# Antibody variants against ribosomal silencing factor RsfS

The target is bacterial ribosomal silencing factor RsfS: MTYVVSGHLEVSKGVLVEGVLLDPAQLAKAAVDIASDKKASDILLLDIREVTVFADYFVICSGSNPRLIQTIASTIDEELGKQGARLLHREGTADTGWILLDFGDVVVHIFAPKEREYYRLERLWSDAKTVVYLQ

The starting antibody Fv, numbered sequentially along each chain: VH: QVQLVQSGAEVKKPGASVKVSCKGSGYLFFYSNIHWVRQAPGQRLEWIGEIIIMSGVAYYNQKFKGRVTLTVDISASTAYMELSSLRSEDTAVYYCARESTSGDVPGVLDVWGQGTLVTVSS VL: DVVMTQSPLSLPVTPGEPASISCRSSQSVEEYFGSNTLNWYLQKPGQSPQLLIYGISNRASGVPDRFSGSGSGTDFTLKISRVEAEDVGVYYCMQKQPGSATFGQGTKVEIK

Folding the sequences together gives this model.
């Protein structure tokens, strides 16, 4: 597994204390770690703070089949929820090949490989800073 | 309430351009796709293209390639279709439609605009 | 280039009787992102089109159960078990593929 990391993120799984909240960068890196653990591919963390006002970070990854896409999505939702992240919106389904999890400052995109090529979200954000890339 | 509201009817001369707007409300515009469909008088529905709002990537029916441009203004929740080099056969009602994200089937157009009549005459 | 062919193009019906509309694609309908993308729309007189059936057989929200869709491969059918006066209009099938979509010619359903 190969990736570029511009900072450090530590996530205390199973421990949520009032007043201990992950900042958006830490939350985004936690999502990357979960996606990697669940065998997502082509995991990309983008810092989009200078590109748009809609979020601070995009996490984009691929799952090879609908069951894997669903597992990645539900695990990220569950584990980030334990860290105090509130899911504001969920769009799409595993069968459409694109699930979007909107945590406010962090938006997670989980694609089937062909759908990722079709939607090309990373193309629009080509001026964004790549924080992490894991193949 | 989810709705798409289009700009008003236009009358154009051959060779001109027209730009039709489609404003979405009642849903998260950024997270959906917009399709454009036209219908000439007495004719069938004809797909023009689609734009993926979040990326700005557009796909076009080859029949219109080179004459149609789809764009979006995300801050205004508005999609645009511009058709250039107008001909009399471009006289039609132009619709925008939202692609649903809530089903398990992609490409489903669940909400349609009211339509915009574009008349091309000399 | 997928061509969608509907038949009949005109369908006069008596209220209370069944109606059936055929849609045939020129190429086998392949799954699009794991799903078949054959949809049916109804355009009532003077109105915008509205979604009726999606993914071959799923009724859109608010669509009465007298409407049903079926089919596979290149052949698809929309059935109305008992036509009502409000069912008049033009019915379109549509196939969606990545980066393209094609409508059939439409079937005009009228009360005779």
């Amino acid at each position: 597994m190969t990736y570029v990391v511009s900072g450090h993120l530590e996530v205390s799984k199973g421990v949520l204390v009032e007043g201990v909240l992950l900042d958006p960068a830490q939350l985004a890196k936690a999502a990357v770690d979960i996606a990697s653990d669940k065998k997502a591919s082509d995991i990309l963390l983008l810092d989009i703070r200078e590109v748009t006002v809609f979020a601070d970070y995009f996490v984009i990854c691929s799952g090879s089949n609908p069951r894997l896409i669903q597992t990645i999505a539900s695990t990220i939702d569950e584990e980030l929820g334990k860290q105090g992240a509130r899911l504001l919106h969920r769009e799409g389904t595993a069968d459409t090949g694109w699930i979007l999890l909107d945590f406010g400052d962090v938006v997670v995109h989980i694609f089937a490989p062909k759908e990722r090529e079709y939607y090309r979200l990373e193309r629009l954000w080509s001026d964004a800073k790549t924080v992490v890339y894991l193949q | 309430q989810v709705q798409l509201v289009q700009s008003g009817a236009e009358v154009k001369k051959p060779g001109a351009s027209v730009k039709v707007s489609c404003k979405g409300s009642g849903y998260l515009f950024f997270y959906s796709n917009i399709h454009w469909v036209r219908q000439a008088p007495g004719q069938r529905l004809e797909w023009i293209g689609e734009i993926i709002i979040m990326s700005g990537v557009a796909y076009y029916n080859q029949k219109f390639k080179g004459r149609v441009t789809l764009t979006v203004d995300i801050s205004a929740s508005t999609a645009y279709m511009e058709l250039s080099s107008l001909r009399s056969e471009d006289t039609a009602v132009y619709y925008c439609a939202r692609e649903s994200t809530s089903g398990d089937v992609p490409g489903v157009l669940d909400v349609w605009g009211q339509g915009t009549l574009v008349t091309v005459s000399s | 280039d997928v061509v969608m062919t509907q038949s009949p193009l005109s369908l006069p019906v008596t209220p209370g009787e069944p109606a059936s509309i055929s849609c045939r694609s020129s190429q086998s309908v392949e799954e699009y992102f794991g799903s078949n993308t054959l949809n049916w729309y109804l355009q009532k007189p003077g109105q915008s089109p509205q979604l009726l059936i999606y993914g071959i057989s799923n009724r859109a929200s608010g669509v009465p159960d007298r409407f049903s869709g079926s089919g596979s491969g290149t052949d698809f059918t929309l059935k109305i078990s008992r036509v009502e006066a409000e069912d008049v209009g033009v019915y379109y099938c549509m196939q969606k593929q990545p980066g393209s979509a094609t409508f059939g010619q439409g079937t005009k359903v009228e009360i005779k």

All structures and binding outcomes here are computed predictions, with no measurements behind them.

## The heavy CDR3 loop and its surroundings

Is heavy Asp104Thr + light Lys96Val a gain, a loss or neutral for binding?

Result: Neutral, by prediction. Heavy Asp104 only grazes target Thr93 and Thr96, and threonine still just brushes the latter. Light Lys96, in CDR3, gives up a faint contact with target Tyr118. Neither position seems to contribute much in this pose, and the starting design remains the running best.

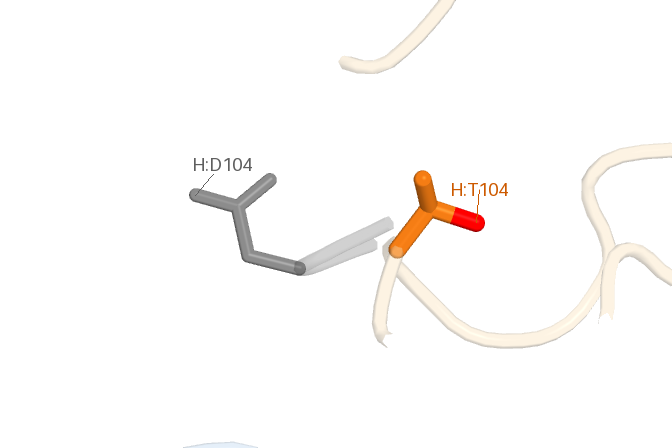
Heavy Asp104Thr, with the old side chain gray and the new one orange; target residues, blue in other close-ups, are too distant to appear. Throughout, dashed lines are the polar contacts of just the one model drawn; the text goes by what most predictions agree on, which may be fewer bonds.

Does heavy Ser102Pro make the antibody stickier to the target?

Result: Yes, it is predicted to be stickier. Serine has no lasting contact, whereas proline rests against target Glu91, Gly92, Trp98 and Leu100. Light Phe33 also gains packing with target Tyr119. The proline ring probably supplies a nonpolar surface for this patch and may stiffen the loop. This variant becomes the running best.

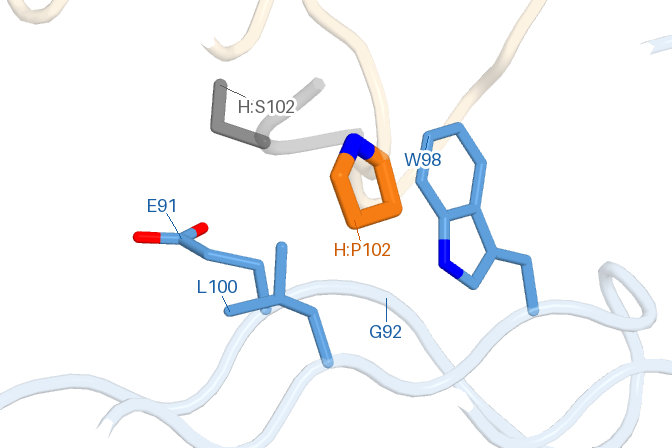
Heavy Ser102Pro with target Glu91, Gly92, Trp98 and Leu100.

## Heavy CDR2 and light CDR1

Will heavy Val57Thr + Thr101Val let the antibody engage the target more strongly?

Result: No, about as strongly in the model. In CDR2, heavy Val57 packs against target Arg120, while threonine only skims that area. Heavy position 101 meets target Trp98 with either residue, and light Phe33 loses its packing with target Tyr119. Both swaps preserve side-chain shape, which may explain the even outcome. Neither is kept.

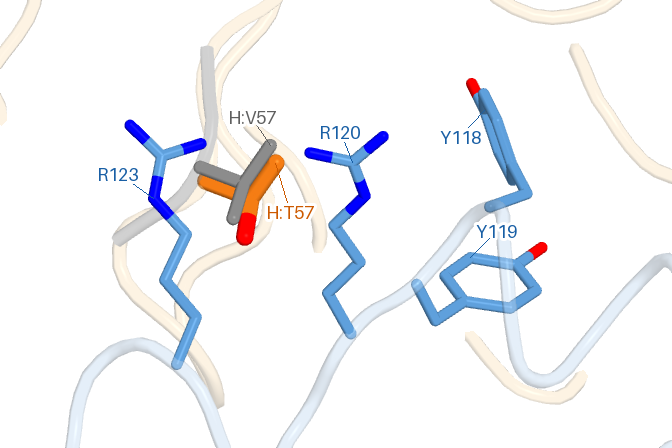
Heavy Val57Thr with target Tyr118, Tyr119, Arg120 and Arg123.

How does heavy Ser55Trp + light Phe33Val bind compared with the running best?

Result: It is predicted to bind far more weakly. Heavy Ser55 normally hydrogen-bonds to the backbone of target Tyr119, while light Phe33 lies against target Thr96, Glu115, Tyr118 and Tyr119. The variant cannot be placed reliably, so its contacts are unknown. Crowding by tryptophan and loss of aromatic packing are both plausible, and the pair is dropped.

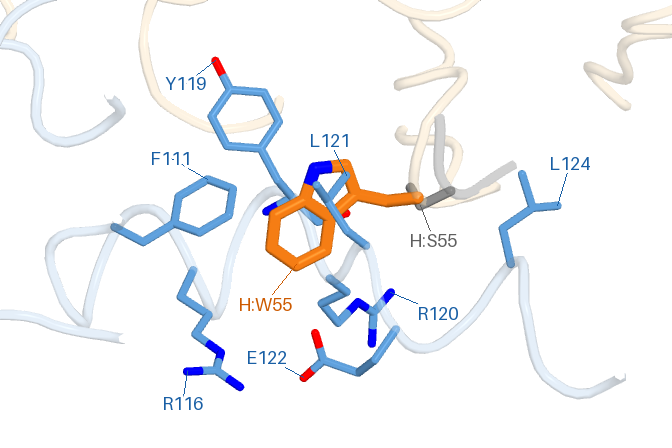
Heavy Ser55Trp laid onto the earlier pose, among target residues including Phe111, Tyr119, Leu121 and Leu124.

Does light Phe33Arg count as a gain, a loss or neutral?

Result: Neutral in the prediction, and it is not kept. The ring's broad packing gives way to a glancing contact with target Asp95. The contacts do not explain why this costs so little.

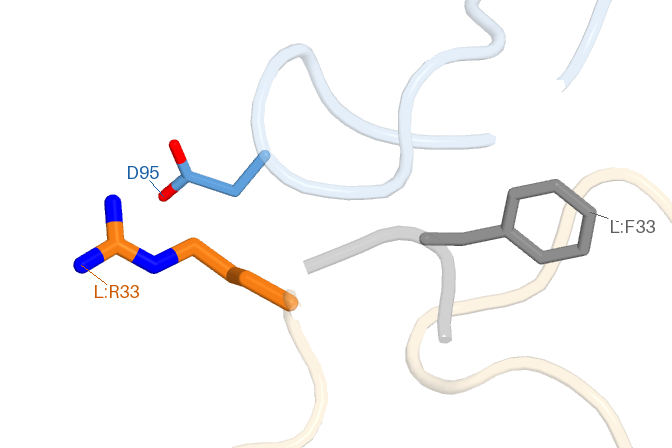
Light Phe33Arg with target Asp95.

## Heavy-chain loops and the target's aromatic residues

Is the antibody stickier with heavy Phe30Ile + Gly103Thr?

Result: Yes, stickier as computed. In CDR1, isoleucine retains contact with target Phe54 but lets go of target Phe58 and Trp125, while heavy Met54 picks up that same Phe58. In CDR3, heavy Thr103 makes a backbone hydrogen bond with target Thr96, which glycine only brushes. Either the repacking or the bond could be responsible. Both mutations join the running best.

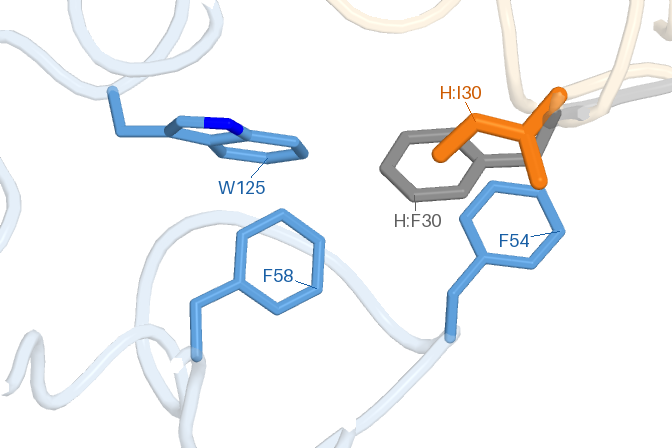
Heavy Phe30Ile with target Phe54, Phe58 and Trp125.

Will heavy Met54Glu + Pro102Gly engage the target more strongly?

Result: No, far less strongly by prediction. In the running best, heavy Met54 sits among target Phe58, Trp98, His109 and Leu121, and heavy Pro102 covers target Glu91, Trp98 and Leu100. No trustworthy pose emerges for the variant, which is discarded. Glutamate would bring charge into a largely nonpolar patch, and glycine would remove the ring and loosen the loop.

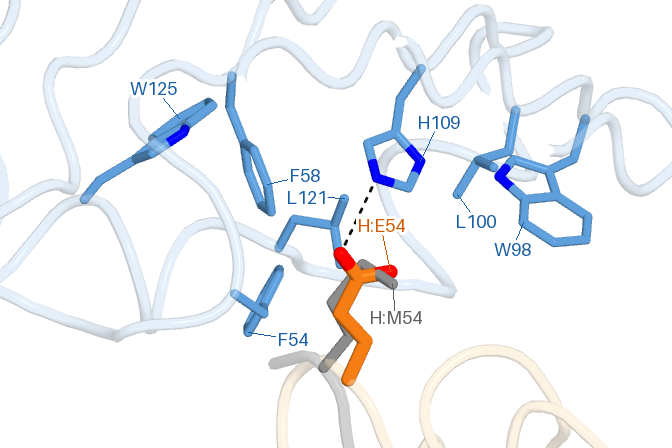
Heavy Met54Glu among target residues including Phe58, Trp98, His109 and Leu121.

How does heavy Glu50Trp + Pro106Gln compare with the running best?

Result: Its modelled binding is much weaker. Tryptophan packs against target Tyr118 but loses the hydrogen bond that heavy Glu50 makes there. Glutamine abandons proline's contact with target Thr96, and heavy Thr103 loses its bond to that residue too. Disturbing both sites probably accounts for the drop, and the running best stands.

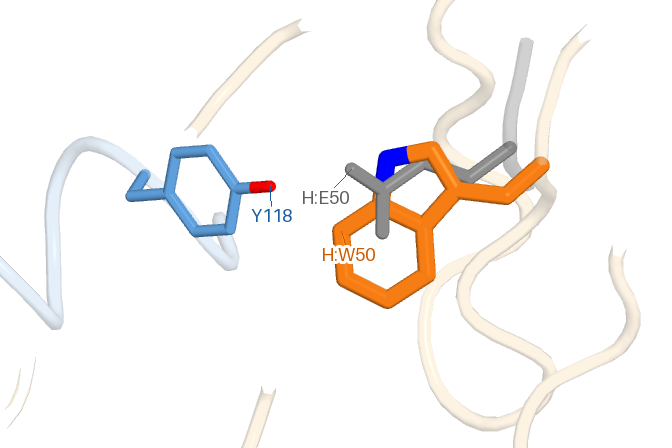
Heavy Glu50Trp with target Tyr118.

Is heavy Ile30Tyr + Tyr59Phe a gain, a loss or neutral?

Result: A large predicted loss, so neither mutation is kept. Heavy position 30 still meets target Phe54. Heavy Phe59 still packs against target Tyr118 but, lacking a hydroxyl, no longer bonds to its backbone. That missing bond is a likely cause, although the paired mutation prevents a firm assignment.

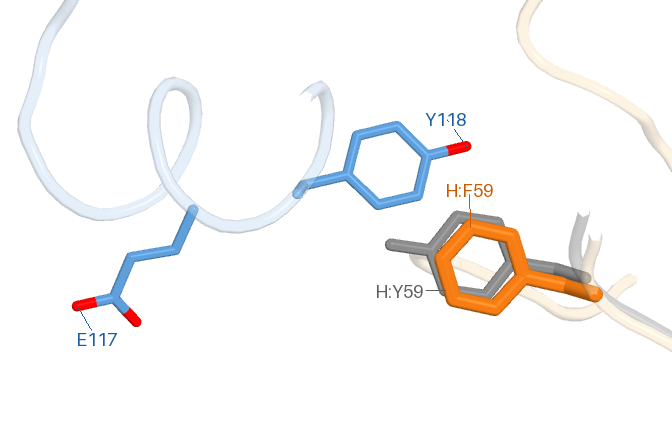
Heavy Tyr59Phe with target Glu117 and Tyr118.

Does heavy Ile30Trp + Met54Trp make the antibody stickier?

Result: No, it is expected to be less sticky and is set aside. Both positions retain their partners, with heavy Trp30 adding target Thr52 and Trp125, and heavy Trp54 adding target Leu100. The contacts alone do not explain the decline; the bulky rings may fit with some strain.

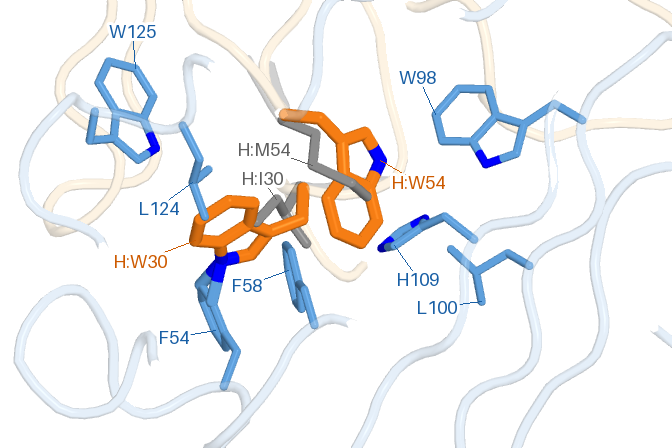
Heavy Ile30Trp + Met54Trp among target residues including Phe54, Trp98, Leu100 and Trp125.

## Around target Trp98, Tyr118 and Leu121

Will heavy Ser55Phe let the antibody engage more strongly?

Result: No, far less strongly in the model. Phenylalanine reaches a hydrophobic patch that includes target Phe58, Trp98, Phe111 and Leu121, but forfeits serine's bond to the backbone of target Tyr119. Heavy Met54 also loses target Leu121, and heavy Val57 loses target Arg123. In this setting the new packing apparently fails to repay those losses, and the running best is unchanged.

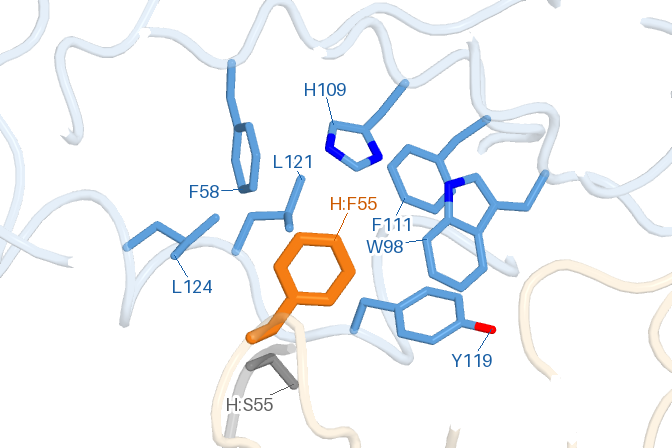
Heavy Ser55Phe among target residues including Phe58, Trp98, Phe111 and Tyr119.

How does heavy Ser55Phe + Thr103Ser bind relative to the running best?

Result: Much more weakly, as predicted, so it is not kept. Phenylalanine makes the same trade, while heavy Ser103 lacks threonine's backbone bond to target Thr96. Heavy Met54 comes away from target Trp98 and Leu121. Trimming heavy position 103 does not appear to help accommodate the ring.

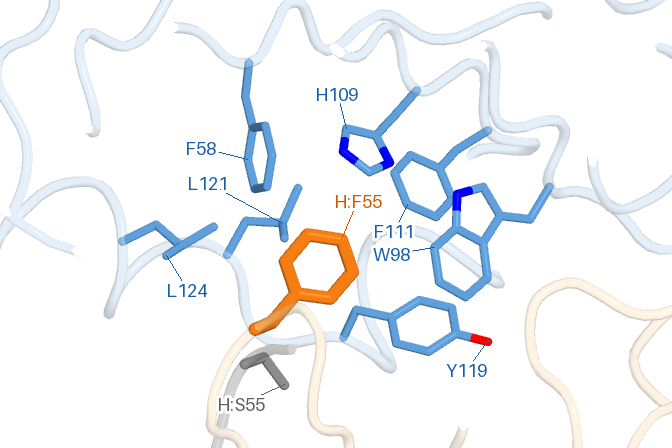
Heavy Ser55Phe among target residues including Trp98, His109, Leu121 and Leu124.

Is light Tyr32Phe a gain, a loss or neutral?

Result: Computed as neutral. This CDR1 residue exchanges faint contacts with target Tyr118 and Tyr119 for packing against target Lys114. Its hydroxyl seems dispensable here, and the running best retains tyrosine.

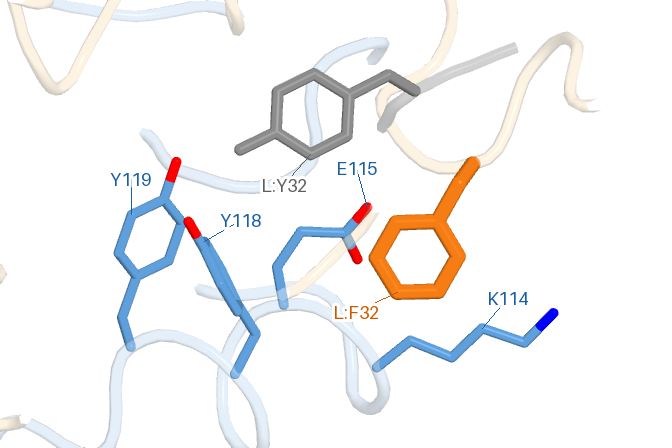
Light Tyr32Phe with target Lys114, Glu115, Tyr118 and Tyr119.

Does heavy Tyr59Trp + Pro102Arg make for a stickier antibody?

Result: No, it is predicted to be far less sticky and is dropped. Tryptophan preserves the bond to the backbone of target Tyr118. Arginine forms a salt bridge with target Glu91 but surrenders proline's packing with target Trp98 and Leu100, and heavy Thr103 loses its bond to target Thr96. Removing proline is the likelier cause, though it is not isolated.

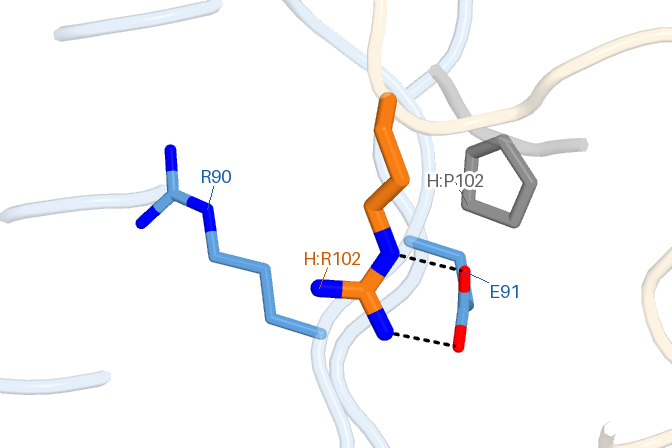
Heavy Pro102Arg with target Arg90 and Glu91.

Will heavy Ser55Phe + Asp104Ser engage the target more strongly?

Result: Yes, more strongly by prediction, and it becomes the running best. Heavy Phe55 trades serine's hydrogen bond for packing with target Phe58, Trp98, His109 and Leu121. Heavy Ser104 sheds aspartate's faint contacts, and the pose shifts. Heavy Met54 leaves target Trp98 and gains target Phe54 and Leu100, heavy Tyr59 bonds to the backbone of target Tyr119, and heavy Glu50 loses its bond to target Tyr118.

Because heavy Ser55Phe alone fares so poorly on the same background, heavy Asp104Ser makes the difference here. It may free the antibody to settle around the ring, but it is never tested by itself.

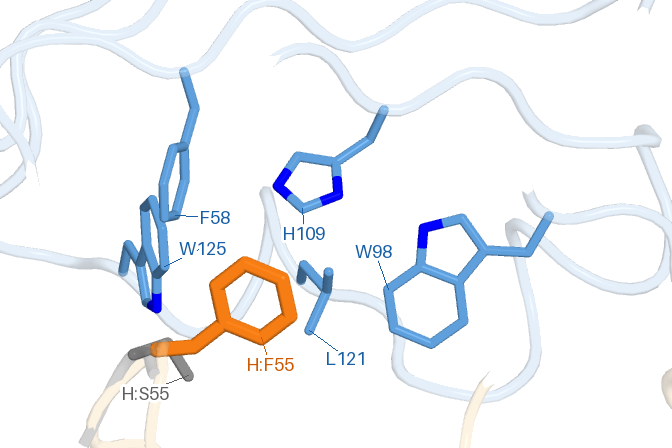
Heavy Ser55Phe with target Phe58, Trp98, His109, Leu121 and Trp125.

## The whole interface

The overall best carries heavy Phe30Ile + Ser55Phe + Ser102Pro + Gly103Thr + Asp104Ser and is predicted to bind far better than the start: VH: QVQLVQSGAEVKKPGASVKVSCKGSGYLFIYSNIHWVRQAPGQRLEWIGEIIIMFGVAYYNQKFKGRVTLTVDISASTAYMELSSLRSEDTAVYYCARESTPTSVPGVLDVWGQGTLVTVSS VL: DVVMTQSPLSLPVTPGEPASISCRSSQSVEEYFGSNTLNWYLQKPGQSPQLLIYGISNRASGVPDRFSGSGSGTDFTLKISRVEAEDVGVYYCMQKQPGSATFGQGTKVEIK

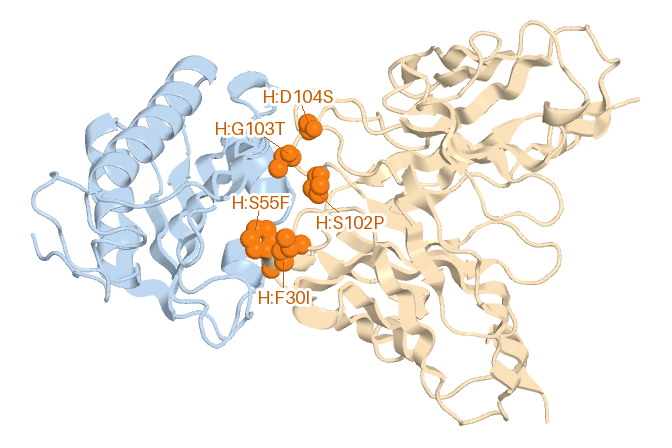
The final complex, with the target pale blue, the antibody pale orange and side chains that differ from the start as orange spheres.

What does RsfS want from a binder?

The predictions favor well-fitted nonpolar side chains over target Phe54, Phe58, Trp98, Leu100 and Leu121. Heavy Ile30, Met54 and Pro102 supply them, as does heavy Phe55, which is favored only alongside heavy Ser104. Hydrogen bonds border this patch, linking heavy Tyr31 to target Asp102, heavy Thr103 to target Thr96, and heavy Tyr59 to the target backbone. Light Tyr32 and Phe33 cover the target helix around Tyr118, though both tolerate a substitution in the earlier pose.

The predictions disfavor variants that put charge at heavy 54, replace heavy Pro102, place tryptophan at both heavy 30 and 54, or remove the hydrogen-bond donor at heavy 59, although each warning rests on paired mutations. Extra bulk seems to help only when the neighboring loops can accommodate it.